What Makes a Minibinder Better Against a Chalcone Isomerase Domain-Containing Protein

The target is the chalcone isomerase domain-containing protein from Parahaliea, possibly one domain of it: MNTSRSFFLRTCLLATALGAMCANGAAGATEDDLQPVGEARLQVLLWPVYQSRLFAPGGSYNPDARPLRFEITYLRDITADDLVDRTRTEWEHLSLKHPQQEQWLAQLQNLWPDVQEGDTLSLVLDETSSRFYFNNDLLGEMPDAAFGPQFLAIWLSPATSRPELREALLGIAGD
The starting minibinder, which is the first baseline: SFLEFLLINYEEFKKYVYPEEEEELREFFLKAYEKIKNSKNMSDEEKEEYILDFIDKALDKFIGLF

Structure prediction before any mutation:
């Protein structure tokens, strides 16, 4: 009587070489790992200007750690032209003179919209580039890795024009 | 009054500008001060509107957002 069946006959011929360790997420911290570091508000007498926030992996600022996120929520309307003009002025005050900075200012002029009260402009720094967001929508990328640190120096340099805002953003105000 | 308000704001703005900007700031506020001081035909409402618009322009020019 035909009672024996062998079910073992097939699947042993697919020997596939595996060598890739590339399945690991080998990147450092992601944007989802960002924690608040600090926040600061610029107000001139009765006139609120903006609120800013800094985010970093683990909630502590390390200038070499990536990603970093810096957010500005504007409390008044400001044109893109004025944003670019202030960026230039602040870099001049800090004596920052990167060879590409006029090209960066031109890129910002093309990238940034006029902002209205309540709008948020954010920069995310990665290891090789940085990206601007407007109200959580991607505006575009600054592909030079040197841009992000020079832009953030406006707030985070020890020579910043607003040292009290710097301390609040770094989470070290009050002590 | 309106003139006193302009002077208070001028002194506050001085805290936020670089030393090389102080002369320009002074001249900017002086124009507004003279406008209000010499106004014969402005109502209080018109003076208030003028001053609020002037402060908005001064914020743009001297403070920006950084």
Every structure and every binding outcome below comes from a structure prediction model; none of it has been measured in an assay.

1. Predict the outcome of L59Y together with F66P on complex formation with the target. L59 is in the binder's third helix and F66 is its last residue.
Prediction: Complex formation is predicted to be disfavoured, so the baseline stays. In the baseline, binder L59 lies against target V44, W47 and R76. Binder F66 covers target R86, T87, E90, I154 and W155, and its backbone hydrogen-bonds to R162. The model doesn't place the double mutant with confidence, so there are no reliable new contacts to compare. Tyrosine is bulkier than leucine and carries a polar hydroxyl, which may suit the space near V44 and W47 poorly, but the two mutations can't be separated here.

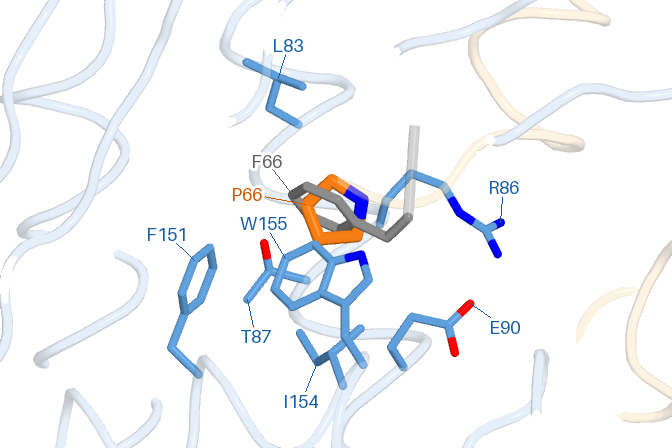
Close-up of F66P, with the old side chain in gray, the new one in orange and target residues, including R86, E90, I154 and W155, in blue. The close-ups each come from a single predicted structure, whose polar contacts are dashed; only those that persist from model to model count as bonds in the text.

2. I am working through a panel of designs and would really appreciate your view: does L65M, in the binder's tail, make it stick better to the target?
Prediction: No, binding is expected to stay roughly where it was, and the baseline is unchanged. Binder L65 rests on target Y74 and L83. In the mutant, M65 keeps L83, gives up Y74 and reaches R86 and W155 instead. Both side chains are nonpolar and similar in size, so the likely reading is that one set of greasy contacts replaces another of about equal worth.

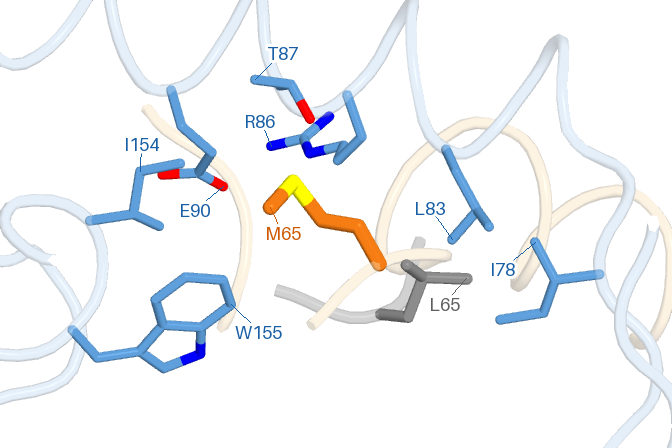
Close-up of L65M, with target residues including L83, R86 and W155.

3. Does the pair Y18F and F62Q favour binding or disfavour it? Y18 is in the loop between the binder's first two helices, and F62 is near the end of the third.
Prediction: Neither, it seems; the model ranks the mutant level with the baseline, which stays. Binder Y18 hydrogen-bonds to target E90 and S161 and sits against H93 and S161. F18 has no hydroxyl, so those hydrogen bonds go, but its ring touches T89, E90, H93 and S161. The wider contact may make up for the lost polar ones. At position 62, both phenylalanine and glutamine only graze target R86.

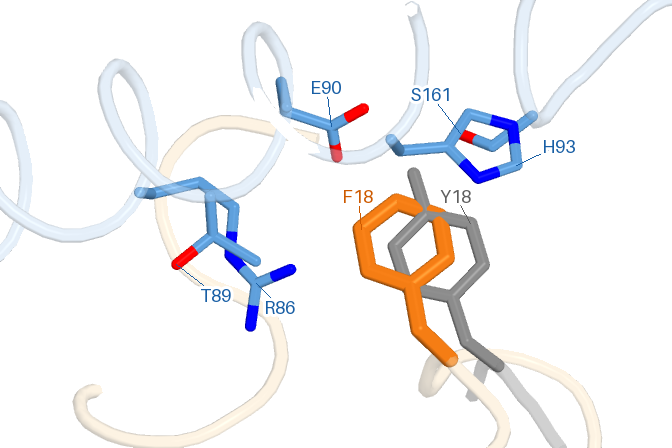
Close-up of Y18F, with target residues including T89, E90, H93 and S161.

4. What's the likely effect of F62R, which puts a positive charge near the end of the third helix?
Prediction: Likely no real change, and the baseline holds. Position 62 has only marginal contact with target R86, before and after. The differences lie elsewhere: binder K61 forms a salt bridge with target D82 and F13 reaches W47, while I63 loses V44 and L65 loses Y74. These gains and losses may roughly cancel. A side chain at the fringe of the interface has little to offer or to spoil.

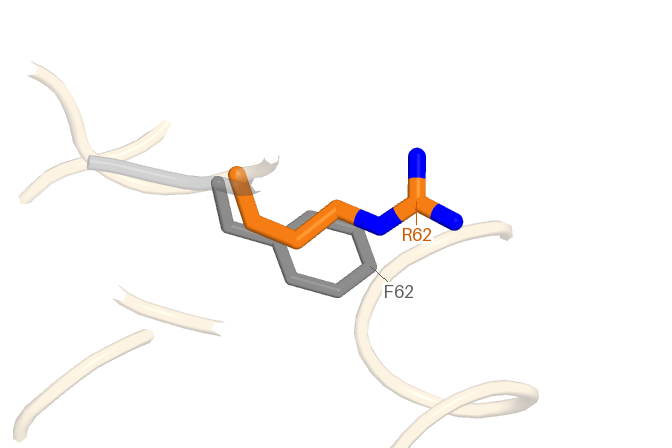
Close-up of F62R, where no target residue is close enough to be drawn.

5. Does the pair E22Q and F66S do anything to binding at all? E22 is in the second helix, and F66 is the last residue.
Prediction: Yes, it is predicted to strengthen it, and both mutations are carried into the new baseline. E22 has no lasting contact with the target, and neither does Q22. At the tail, F66 gives up its whole aromatic contact with target R86, T87, E90, I154 and W155, while the backbone of S66 keeps its hydrogen bond to R162. Binder E20 also gains a hydrogen bond to target H93. The contacts alone don't explain why losing so much surface should help, and the pair leaves the credit undivided.

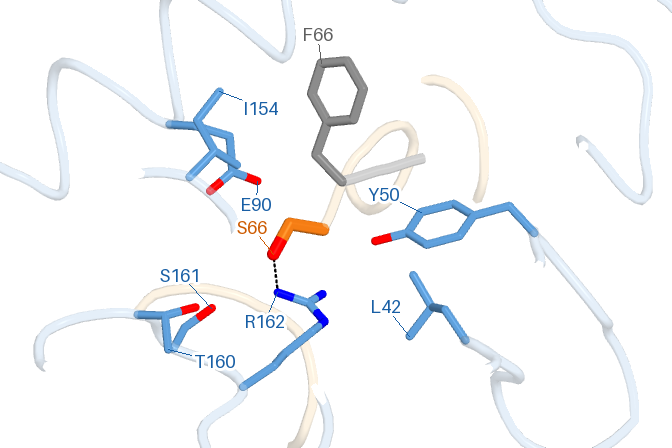
Close-up of F66S, with target residues including E90, I154, S161 and R162.

6. What does Y18L, in the loop between helices one and two, do to the strength of the complex?
Prediction: It is expected to strengthen it, and L18 joins the baseline. Y18 hydrogen-bonds to target E90 and lies against E90, H93 and S161. L18 loses the hydrogen bond but keeps all three neighbours, and binder E20 now also rests against H93. Losing the hydroxyl is probably not the whole story, since Y18F, tested alongside F62Q, brought no gain. The smaller, non-aromatic side chain may simply fit this spot better.

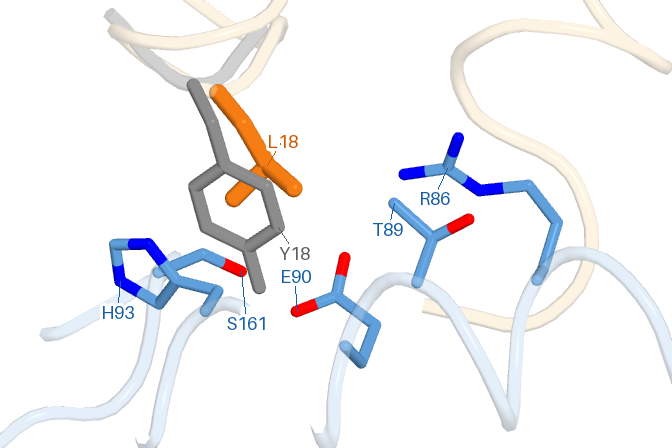
Close-up of Y18L, with target residues including E90, H93 and S161.

7. Predict the outcome of S39A on complex formation with the target. S39 is in the loop between the second and third helices.
Prediction: Predicted to leave complex formation unaffected, so the baseline stays. Neither S39 nor A39 has a lasting contact with the target. The mutation trades a small polar side chain for a small nonpolar one away from the interface, which probably leaves the binding surface as it was.

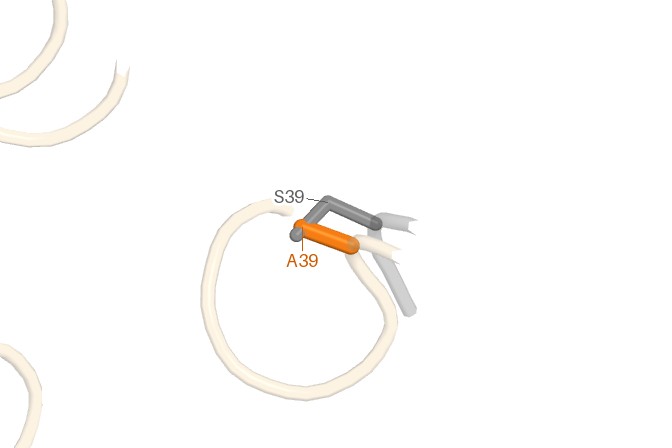
Close-up of S39A, where no target residue is close enough to be drawn.

8. I am working through a panel of designs and would really appreciate your view: does E11K, on the first helix, make the binder stick better to the target?
Prediction: No, binding is predicted to stay roughly where it was, and the baseline is kept. The mutation reverses a charge, which can matter a great deal in an interface. Here, though, neither E11 nor K11 keeps any contact with the target. The likely reason for the flat result is that no target partner is near enough to feel the switch strongly.

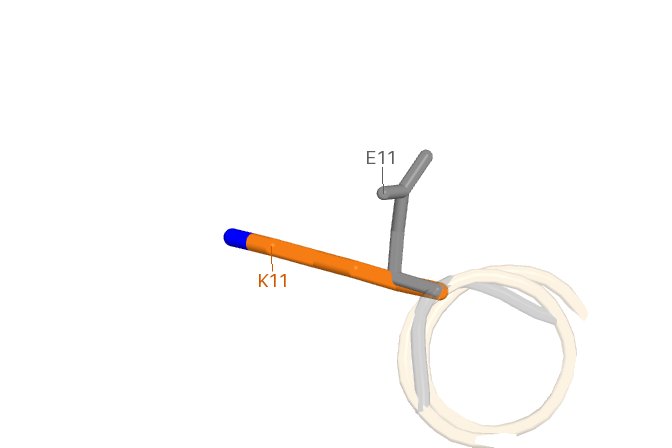
Close-up of E11K, where no target residue is close enough to be drawn.

9. Does L59E, in the middle of the third helix's contact surface, favour binding or disfavour it?
Prediction: It disfavours it, and by a wide margin in the model's ranking; the baseline stays. Binder L59 lies against target V44, W47 and R76. One might hope that E59 would pair with the positive charge of R76, but the model finds no pose it trusts, so no such contact can be claimed. The likely problem is a negative charge placed where leucine had nonpolar company in V44 and W47.

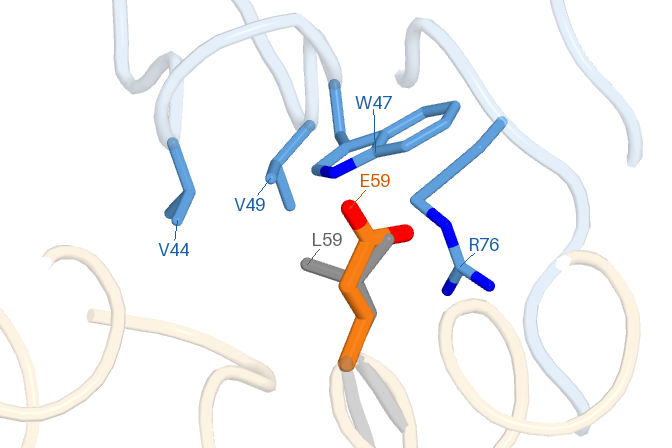
L59E laid onto the earlier design's pose, with target residues V44, W47, V49 and R76.

10. What's the likely effect of E12Q together with E20D? E12 is on the first helix and E20 on the second.
Prediction: Likely a loss in binding, so the baseline is retained. Binder E12 touches target V44 and L45, and Q12 keeps only L45. Binder E20 hydrogen-bonds to target H93 and rests against it, while D20 has no lasting contact. Aspartate carries the same charge on a shorter side chain, so it may fall short of H93. Binder F5 also loses L46, and L52 loses W47. Which mutation does more harm can't be told from the pair.

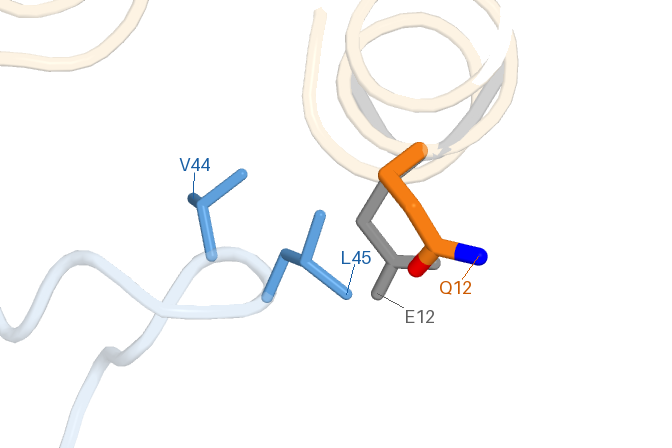
Close-up of E12Q, with target residues V44 and L45.

11. Does K61L, near the end of the third helix, do anything to binding at all?
Prediction: Not really; it is predicted to be neutral, and the baseline stays. In this baseline, the contact at position 61 is a hydrogen bond from the binder's backbone to target R86, and L61 keeps it. The lysine side chain itself makes no lasting contact, so removing its positive charge probably takes little away.

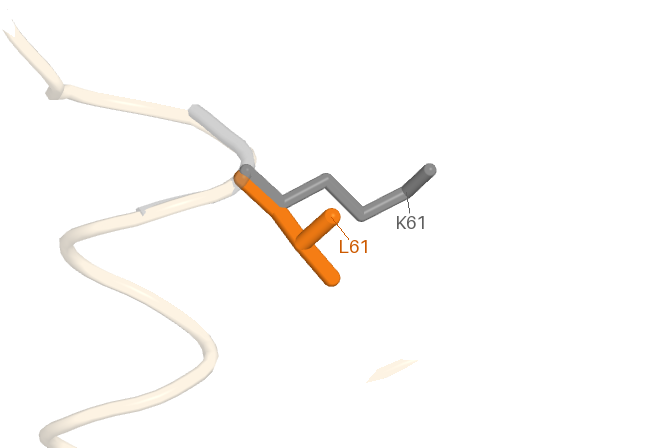
Close-up of K61L, where no target residue is close enough to be drawn.

12. What does F13V, on the first helix, do to the strength of the complex?
Prediction: It is expected to weaken it severely, so the baseline keeps F13. Binder F13 lies against target V44, and the smaller V13 hardly reaches it. The damage spreads: binder F5 loses target L46 and W47, and N9 touches W47 but no longer hydrogen-bonds to it. A new contact between binder L18 and target T89 doesn't make up for this. Valine is nonpolar too, so the likely fault is lost size rather than changed polarity.

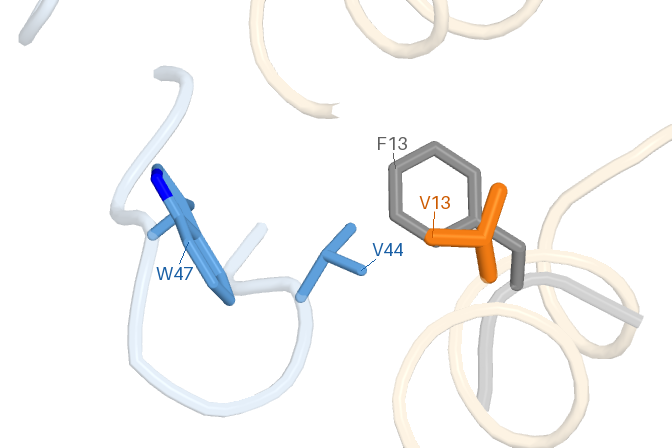
Close-up of F13V, with target residues V44 and W47.

13. Predict the outcome of F54V together with D60N on complex formation with the target. Both positions are on the third helix.
Prediction: Complex formation is predicted to be favoured, and both mutations enter the baseline. Position 54 has no lasting target contact before or after. Binder D60 forms a salt bridge with target R76 but also sits beside D82, which carries the same negative charge. N60 hydrogen-bonds to R76 and to the backbone of D77, and touches I78. Relief from the repulsion at D82 may help, although F54V could contribute too. The gain comes despite F5 losing L46 and E12 losing V44.

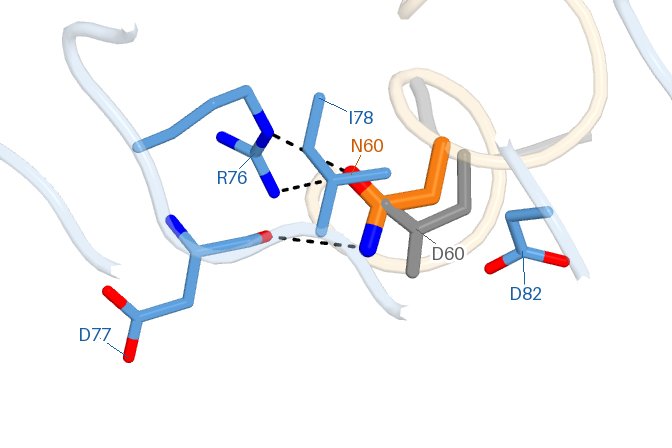
Close-up of D60N, with target residues R76, D77, I78 and D82.

14. I am working through a panel of designs and would really appreciate your view: does S66G, at the binder's last residue, make it stick better to the target?
Prediction: Yes, it is predicted to improve binding, and G66 joins the baseline. The backbone of S66 hydrogen-bonds to target Y74. In the mutant, the backbone of G66 bonds to Y50 and R162 instead, and the backbone of binder G64 takes up Y74. Binder L65 gains W112 and loses T87. With no side chain to accommodate, glycine may let the tail settle closer to the target.

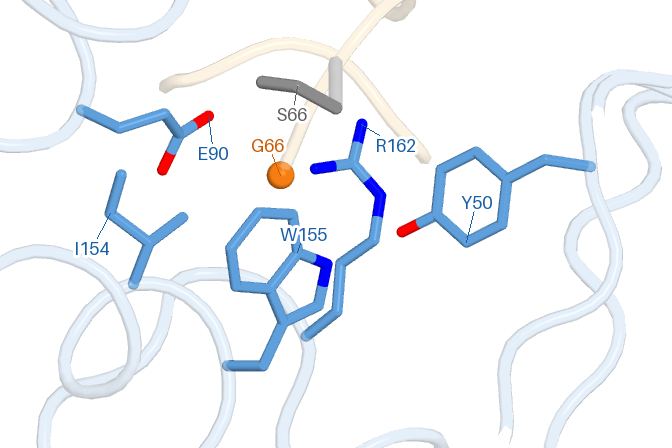
Close-up of S66G, with the old binder laid onto the new pose and target residues including Y50, W155 and R162.

15. Does P19A, at the start of the second helix, favour binding or disfavour it?
Prediction: Neither, it seems; the model sees no real difference, and the baseline stays. Binder P19 only brushes target H93, and A19 loses even that. Because the original contact was so slight, there was probably little to lose.

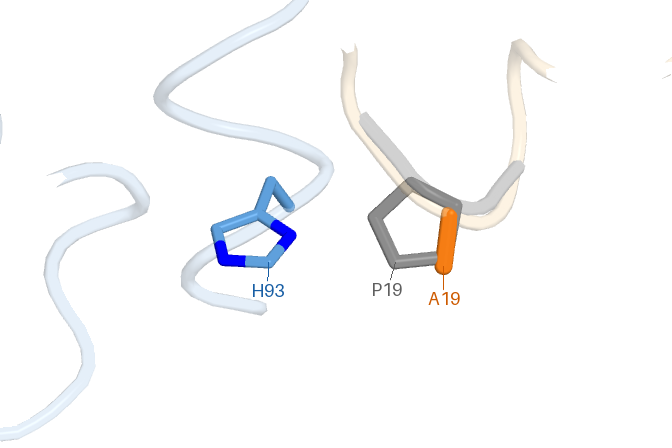
Close-up of P19A, with target residue H93.

16. What's the likely effect of L59I, on the third helix?
Prediction: Likely no real change, so the baseline keeps L59. The leucine lies against target V44, W47 and R76. I59 keeps W47 and R76 and exchanges V44 for V49, another valine. The two side chains are equally nonpolar and the same size, which probably explains why the model treats them alike.

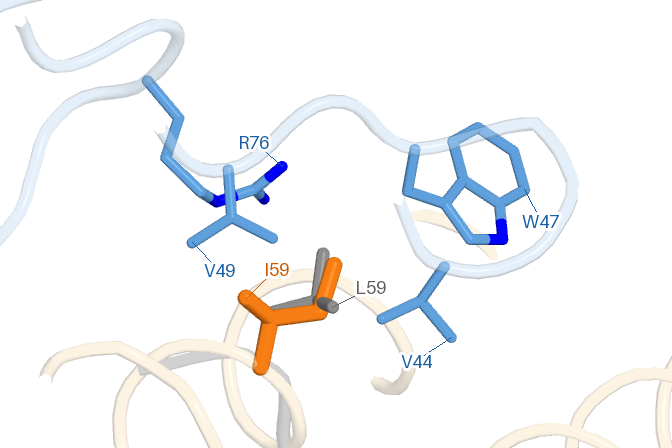
Close-up of L59I, with target residues V44, W47, V49 and R76.

17. Does F62Y, near the end of the third helix, do anything to binding at all?
Prediction: Not really; it is predicted to be neutral, and the baseline is unchanged. The contact here is a hydrogen bond from the binder's backbone to target R86, and Y62 keeps it. The added hydroxyl finds no lasting partner on the target, so it likely adds nothing.

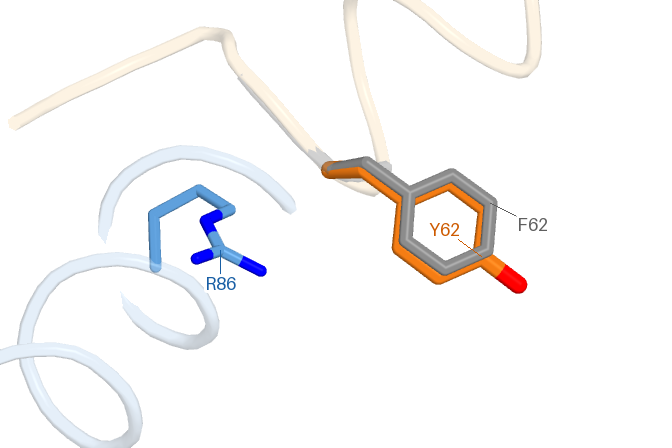
Close-up of F62Y, with target residue R86.

The best design is therefore the baseline left after S66G. It carries Y18L, E22Q, F54V, D60N and F66G relative to the start, and is predicted to bind far better: SFLEFLLINYEEFKKYVLPEEQEELREFFLKAYEKIKNSKNMSDEEKEEYILDVIDKALNKFIGLG

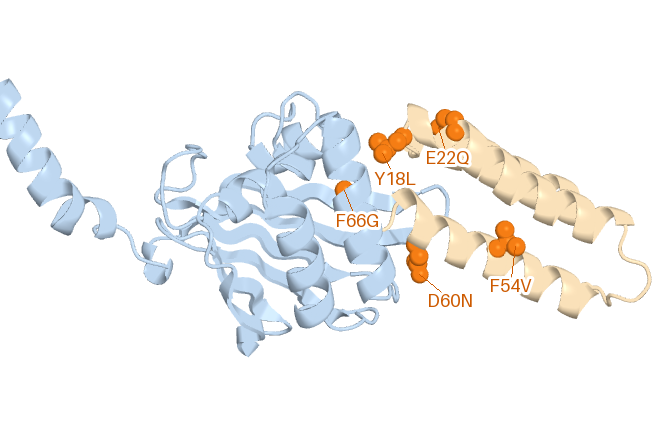
The whole final complex, with the target in pale blue, the binder in pale orange and the side chains that differ from the start as orange spheres.

What this target wants from a binder, as far as these predictions go, is a nonpolar core set against V44 and W47. Position 13 favours a full-sized phenylalanine, since valine is predicted to be far worse. Position 59 favours a branched nonpolar side chain: leucine and isoleucine do equally well, glutamate is strongly disfavoured, and tyrosine is doubtful because it was tested only alongside F66P. At position 65, leucine and methionine are interchangeable.

Around this core, polar groups need matching partners. Asparagine at 60 suits the mixed surroundings of R76, D77 and D82, though it arrived with F54V. Glutamate at 20 reaches H93, and glutamate at 12 touches V44 or L45; changing both together is predicted to hurt, so keeping both is the cautious choice. At 18, leucine is preferred to tyrosine against E90 and H93.

The tail favours a small last residue whose backbone can bond to the target. Glycine is predicted to beat serine there, and serine, paired with E22Q, to beat phenylalanine. Positions 11, 19, 39, 61 and 62 tolerate the changes tried, so they offer little leverage. The things to avoid are a charge at 59, a shrunken side chain at 13, and the assumption that more contact always means a stronger predicted complex.